User: The target is the 16S rRNA processing protein RimM from Streptococcus, possibly just one domain of it.

Target sequence: MAIIDDLMELYSNGWEASFDYNGQQCWVFPKSVNDIIVVIGEKEYQATSFGELISLEVDETTLIAIMDGLEVQYY

Starting binder: SINIRKFLYDHVSRIIDQSIGDPAHGFGRIRVVIKFLLTRRPSEEDLKKLEYFKSKVDSMLESEEGLKEARKILEKVVQ

The predicted pose of the binder on its target:
Amino acid sequence: MAIIDDLMELYSNGWEASFDYNGQQCWVFPKSVNDIIVVIGEKEYQATSFGELISLEVDETTLIAIMDGLEVQYY
Amino acid sequence: SINIRKFLYDHVSRIIDQSIGDPAHGFGRIRVVIKFLLTRRPSEEDLKKLEYFKSKVDSMLESEEGLKEARKILEKVVQ
């Protein structure tokens, strides 16, 4: 599961990620192990754990589903 | 919504602390944080602070000494 593995590496190191979704800039910023900020265009979301991050609901889908197949930039 | 100065201070401070051994990577990450915050519709005052910080970061040598200087500028910017 490439996306979950990539997100675990991001989470473990506190690194950042960005991607484009439907022409909107999106971001994943782990501020701490209990505070991960996810931005999908103008909408801001928070996950309080890795478990919550990988199951995060965005509209009627999930963060994982949105990221699947996208070219995600990891920093 | 995101508090621009708090986010900048907290996140950049963490990057600086993490990046002593790899300053070039650290500077790349600092620039990503600035880019992100510029998209968050900062106030006129916060925009000036972000653009000032960006200007300083863009001119710094990407070294351990540069990270120390970046921390000094960061402290000043977020006051």
């Amino acid at each position: 599961m490439a996306i979950i593995d990539d997100l675990m590496e991001l989470y473990s190191n506190g690194w950042e990620a960005s991607f484009d979704y439907n022409g909107q800039q999106c971001w994943v910023f782990p501020k701490s192990v209990n505070d991960i900020i996810v931005v999908i265009g103008e909408k801001e979301y928070q996950a309080t754990s890795f478990g919550e991050l990988i199951s995060l609901e965005v509209d009627e889908t999930t963060l994982i589903a949105i990221m699947d197949g996208l070219e995600v930039q990891y920093y | 919504s995101i508090n621009i100065r708090k986010f900048l201070y907290d996140h950049v401070s963490r990057i600086i602390d993490q990046s002593i051994g790899d300053p070039a990577h650290g500077f790349g990450r600092i620039r990503v944080v600035i880019k992100f915050l510029l998209t968050r519709r900062p106030s006129e005052e916060d925009l000036k602070k972000l653009e000032y910080f960006k200007s300083k970061v863009d001119s710094m040598l990407e070294s351990e000494e540069g990270l120390k200087e970046a921390r000094k500028i960061l402290e000043k910017v977020v006051q």

Reply: Every effect here comes from comparing predicted interfaces, so structures and outcomes alike are computed, not measured.

User: What would you expect from I2K, R29L, V32T and R40K together? On the target, binder I2 touches E44, V32 meets F29 and Y75, and R40 hydrogen-bonds to the G41 backbone. Binder R29 bonds to the G14 backbone, lies against W15 and Y75, and forms a salt bridge with E16.

Reply: Expect much weaker binding. The binder shifts pose: L29 and T32 have no stable contacts, and K2 only grazes target Y75. K40 now bonds to the target's G14 and P30 backbones, touches F29 and pairs with E16. Losing R29's network may contribute, but the changes cannot be separated here.

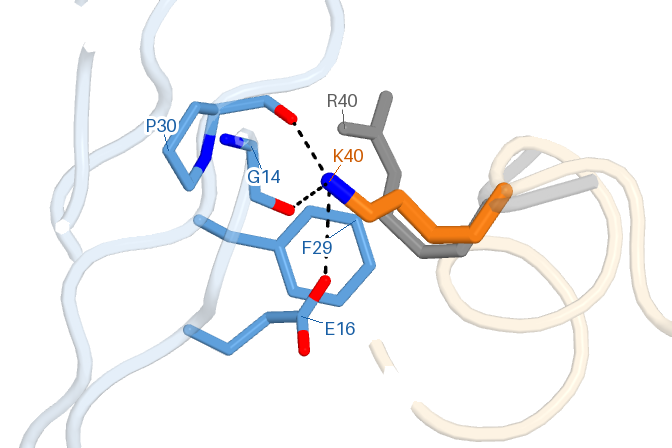
R40K near target G14, E16, F29 and P30, with the old binder overlaid on the new pose (old side chain gray, new orange, target residues blue). Only one of the repeated predictions is pictured each time, with dashes for its possible hydrogen bonds; the description keeps to bonds found in a majority of the models.

User: I'm thinking about I2N alone in the starting binder, where I2 rests against target E44. Worth it?

Reply: Probably not; binding is predicted to fall. N2 makes no lasting contact, and binder V32 loses target F29. The polar amide seems a poor substitute for isoleucine's hydrocarbon surface.

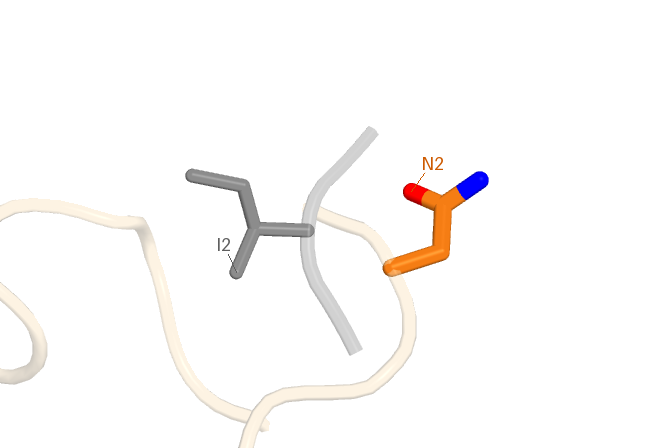
I2N, with the old binder overlaid on the new pose and no target residue near enough to draw.

User: Is I2L, at that same contact with target E44, deleterious to binding?

Reply: Yes, it is predicted to be deleterious. L2 only brushes E44. Leucine is similarly hydrophobic but branches farther from the backbone, so shape probably matters here.

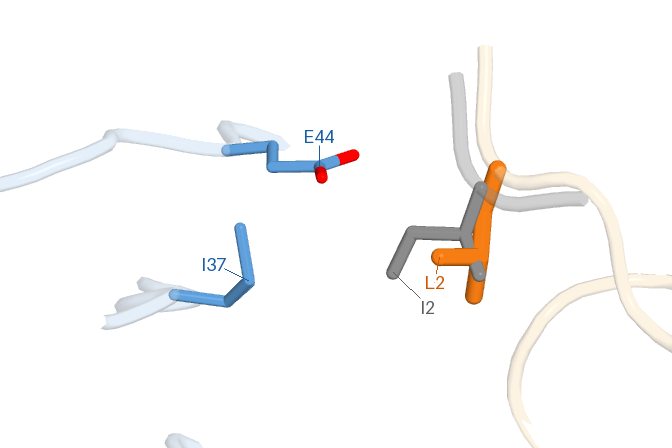
I2L beside target I37 and E44.

User: What would you expect from Q18K? Binder Q18, in the first helix, hydrogen-bonds to the backbone of target N13.

Reply: Expect weaker binding, likely. K18 hardly reaches N13, and binder R14 loses its hold on target G14 and P30. The glutamine amide may steady this whole stretch of helix against the target.

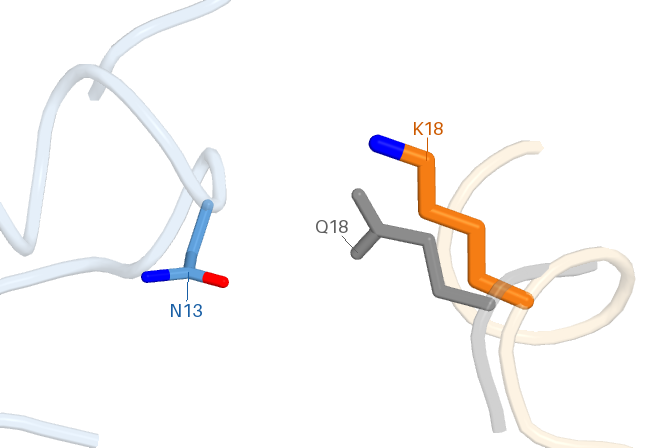
Q18K beside target N13.

User: Is R40N worth it? Binder R40 reaches from a loop to the backbone of target G41.

Reply: Probably not; binding is predicted to fall sharply. N40 has no stable partner, and binder H11 comes away from target F29. Asparagine is probably too short to span the gap.

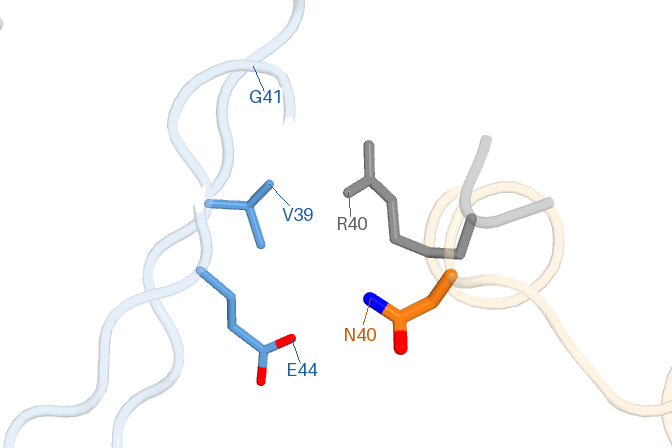
R40N near target V39, G41 and E44.

User: Is H11Q with R31N deleterious? Binder H11 hydrogen-bonds to target E16 and touches F29, while binder R31, in the second helix, has no consistent contact.

Reply: No; the pair is predicted to be advantageous, and this candidate becomes the best design so far. Q11 rests against target K31, N31 stays unengaged, and binder R14 packs less against target G14. Q11 is the change at the interface, but neither is tested alone, and the contacts do not clearly explain the gain.

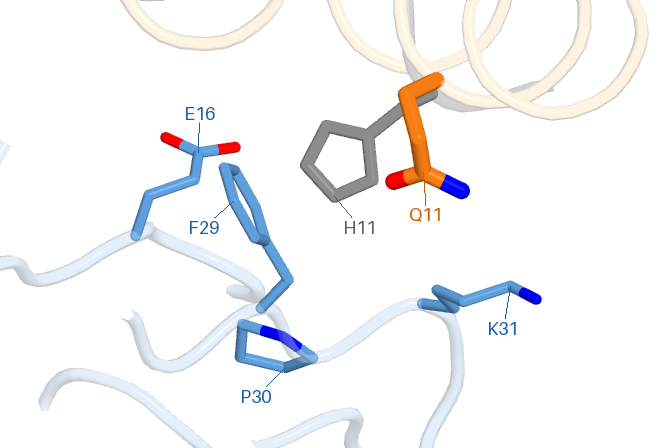
H11Q among target E16, F29, P30 and K31.

User: Building on that, what would you expect from S1N, R14I, H25Y and F36Y? Binder S1 grazes target E44, and R14 bonds to the target's G14 and P30 backbones and pairs with E16. H25 touches target W15 and bonds to the Y75 backbone, while F36 sits against target W27, F29 and V39.

Reply: Expect much weaker binding. No reliable pose emerges, so the new contacts are unknown. Isoleucine cannot reproduce arginine's polar bonds, and tyrosine brings a hydroxyl to a hydrophobic patch; either could contribute.

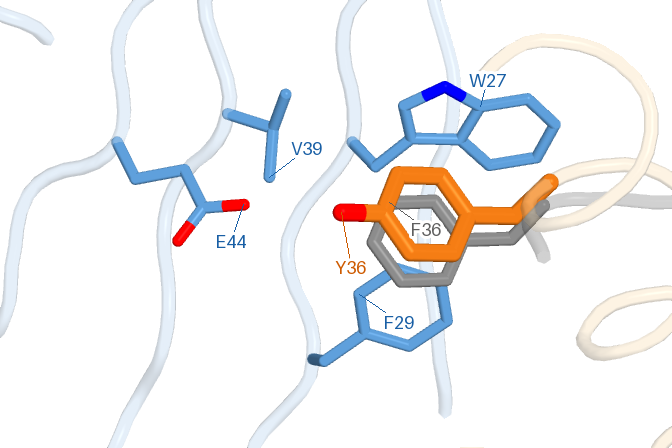
F36Y near target W27, F29, V39 and E44.

User: I'm thinking about R14Y alone, replacing the arginine that holds target G14, P30 and E16. Worth it?

Reply: Probably not; a drop in binding is predicted. Y14 lies against G14 without the hydrogen bonds or salt bridge, and binder V32 loses target W27 and F29. Backbone carbonyls beside an acidic side chain likely suit a positively charged hydrogen-bond donor better.

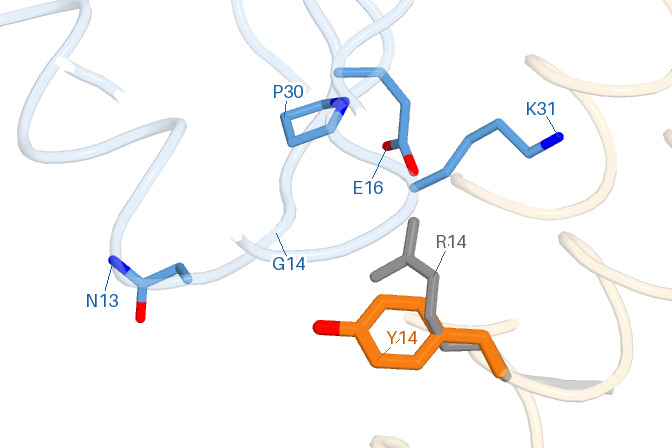
R14Y among target N13, G14, E16, P30 and K31.

User: Is combining S1P, F7R, K35E and T39K deleterious? On the target, binder S1 skims E44, F7 presses against F29 and K31, K35 lies on W27, and T39 lightly touches Q25 and W27.

Reply: Yes, strongly so in the prediction. The binder cannot be placed with confidence. Adding or reversing charges beside the target's aromatic rings may be responsible, though no single change can be blamed.

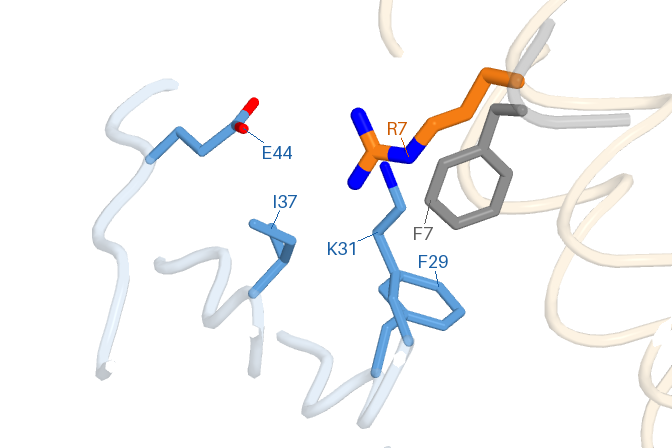
F7R near target F29, K31, I37 and E44.

User: What would you expect from Q11V, K35E, T39K and E65D? Binder Q11 touches target K31, K35 lies on target W27, and T39 grazes target Q25 and W27. Binder E65, in the fourth helix, has no regular partner.

Reply: Expect far weaker binding. V11 keeps the K31 contact, but E35, K39 and D65 are unengaged. Binder F7 gains target I37, while H25 loses target W15 and V32 loses target F29. Together, the changes appear to loosen the second helix from the target.

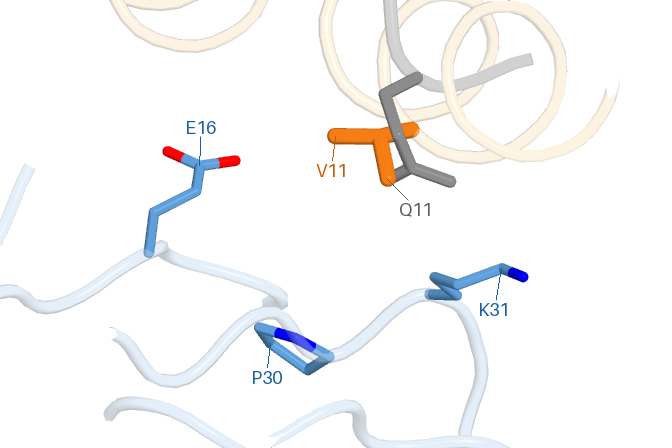
Q11V beside target E16, P30 and K31.

User: Would H25R be worth it? Binder H25, in the second helix, touches target W15 and hydrogen-bonds to the Y75 backbone.

Reply: Probably, yes. A gain in binding is predicted, so H25R joins H11Q and R31N in the best design so far. R25 keeps the same contacts, although binder R29 stops touching W15, so the contacts leave the gain unexplained. Y75 ends the target chain shown, and arginine's charge might suit its terminal carboxylate.

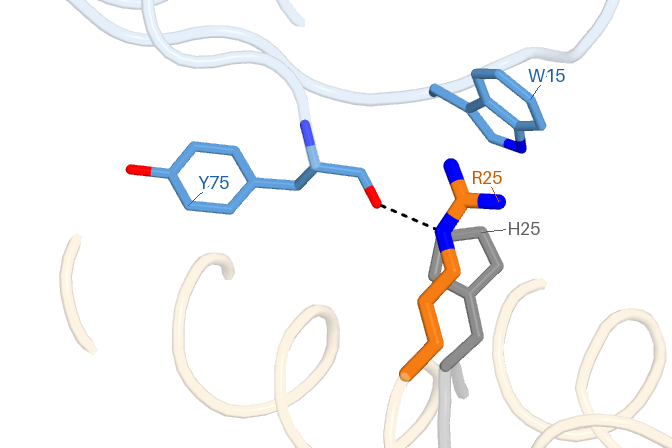
H25R beside target W15 and Y75.

User: Is F7R alone deleterious to that design? Binder F7 still sits against target F29 and K31.

Reply: Yes, a large loss of binding is predicted. R7 forms a salt bridge with target E44 instead. Binder I2 loses E44 and Q11 loses K31, although binder R14 gains a bond to the target's P30 backbone. The new charge pair apparently cannot repay the lost packing around the phenyl ring.

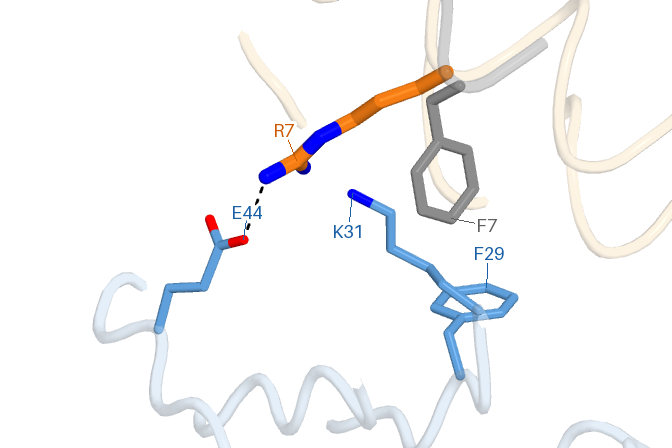
F7R with target F29, K31 and E44.

User: What would you expect from I2L in this newer background, where I2 still rests on target E44?

Reply: Expect weaker binding again. L2 makes only glancing contact with E44. The same result in both backgrounds supports a preference for isoleucine's shape.

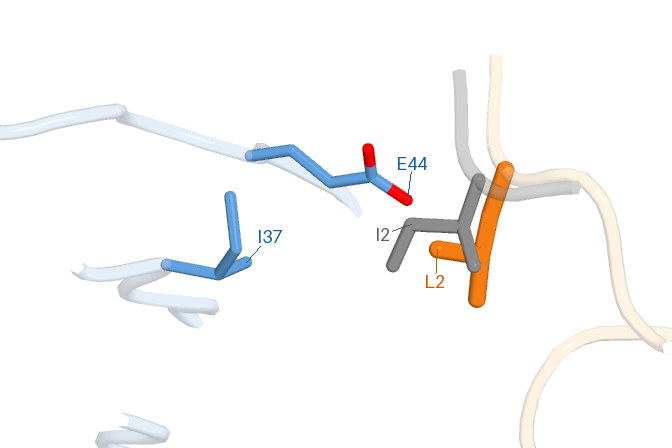
I2L near target I37 and E44.

User: I'm thinking about R5L, R25K, V32R and F36N. Binder R5 has no stable contact, and R25 holds target W15 and Y75. V32 and F36 both cover target W27 and F29, with V32 also reaching Y75 and F36 reaching V39. Worth it?

Reply: Probably not; predicted binding falls steeply, with no dependable pose. Putting charged and polar groups over the target's aromatic surface is a plausible cause, but the other changes may contribute.

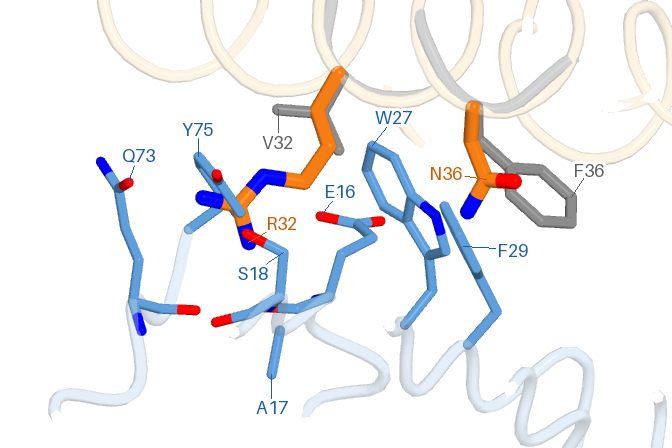
V32R and F36N overlaid on the earlier design's pose, with target E16, A17, S18, W27, F29, Q73 and Y75.

User: Is the set F7V, R25H, R29K and R40K deleterious? On the target, binder F7 meets F29 and K31, and R25 meets W15 and Y75. R29 bonds to the G14 backbone, touches Y75 and pairs with E16, while R40 bonds to the G41 backbone and pairs with E44.

Reply: Yes, it is predicted to be severely deleterious, and the pose is too uncertain to read. The set removes an aromatic ring, undoes H25R and swaps arginines for lysines. Lysine keeps the charge but lacks arginine's flat, multiply bonding tip, so several anchors may weaken at once.

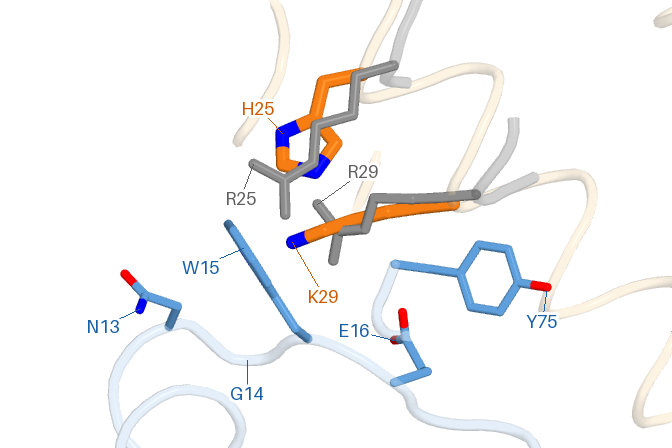
R29K and R25H near target N13, G14, W15, E16 and Y75.

User: What would you expect from I20P, G28V, K35G and M60F? Binder K35 lies on target W27. G28, in the second helix, and the loop residues I20 and M60 have no persistent target contact.

Reply: Expect stronger binding, probably; all four changes enter the best design so far. V28 now touches target Y75, while P20, G35 and F60 are unengaged. Binder R14 bonds to target P30's backbone, R29 regains target W15, and T39 settles on target W27, though V32 loses W27 and F29. Valine's added surface may help, as may changes to the loops, but none is isolated.

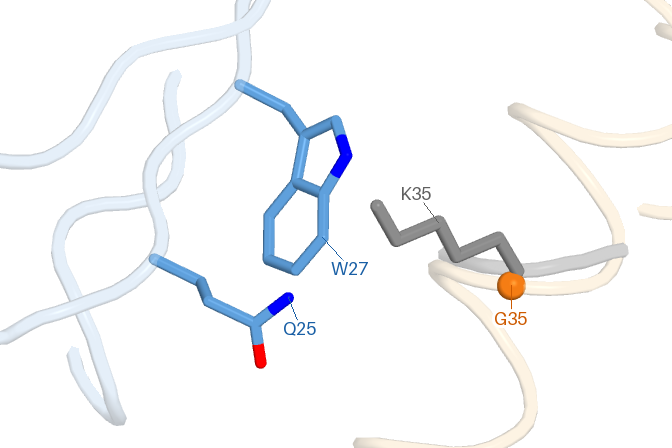
K35G beside target Q25 and W27.

User: Is R29H worth adding? Binder R29 bonds to the target's G14 backbone, lies against W15, E16 and Y75, and forms a salt bridge with E16.

Reply: Probably not; binding is predicted to fall a long way. H29 keeps the packing and hydrogen-bonds to E16, but the salt bridge and G14 bond are gone. Binder R14 also loses its G14 packing, E16 salt bridge and P30 bond. Binder Q11, I15 and V32 gain contacts with target F29, W15 and E16, respectively, without making up the difference. Histidine, shorter and mostly neutral, probably cannot sustain the network around E16.

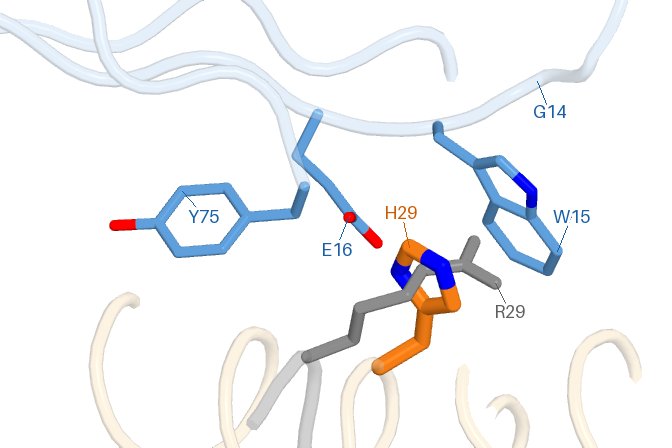
R29H among target G14, W15, E16 and Y75.

User: Which design is best overall?

Reply: The candidate carrying H11Q, I20P, H25R, G28V, R31N, K35G and M60F. It is predicted to bind far better than the start, and its modelled interface is confident.

Final sequence: SINIRKFLYDQVSRIIDQSPGDPARGFVRINVVIGFLLTRRPSEEDLKKLEYFKSKVDSFLESEEGLKEARKILEKVVQ

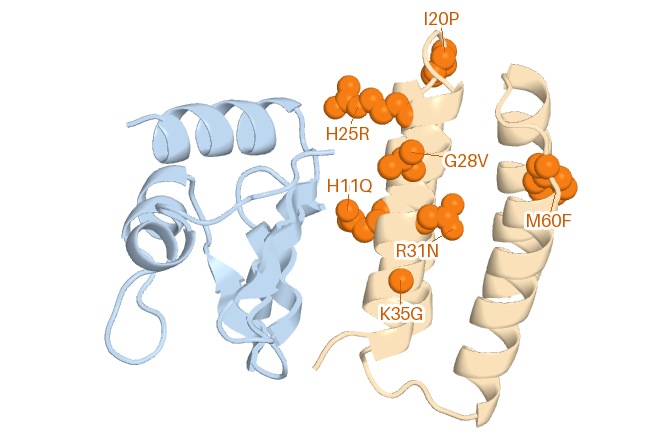
The whole final complex, with the target pale blue, the binder pale orange and side chains that differ from the start as orange spheres.

User: What does this target want from a binder?

Reply: The predictions favor long hydrogen-bond donors around a hydrophobic center. Binder R14 and R29 engage target E16 and the G14 backbone, R25 meets target W15 and Y75, and R40 reaches target G41 and E44. Single changes support arginine at each of these positions, and glutamine at 18 against target N13.

For packing, they favor binder F7 against target F29 and K31, and isoleucine at 2 against target E44. Binder F36 covers target W27, F29 and V39, V28 and V32 meet target Y75, Q11 touches target K31, and T39 touches target W27. Those last five positions change only in groups, so the case for their uncharged side chains is less certain.

The predictions argue against replacing the interface arginines, putting charge on the aromatic patch, or assuming that a near match, such as leucine for isoleucine, fits equally well.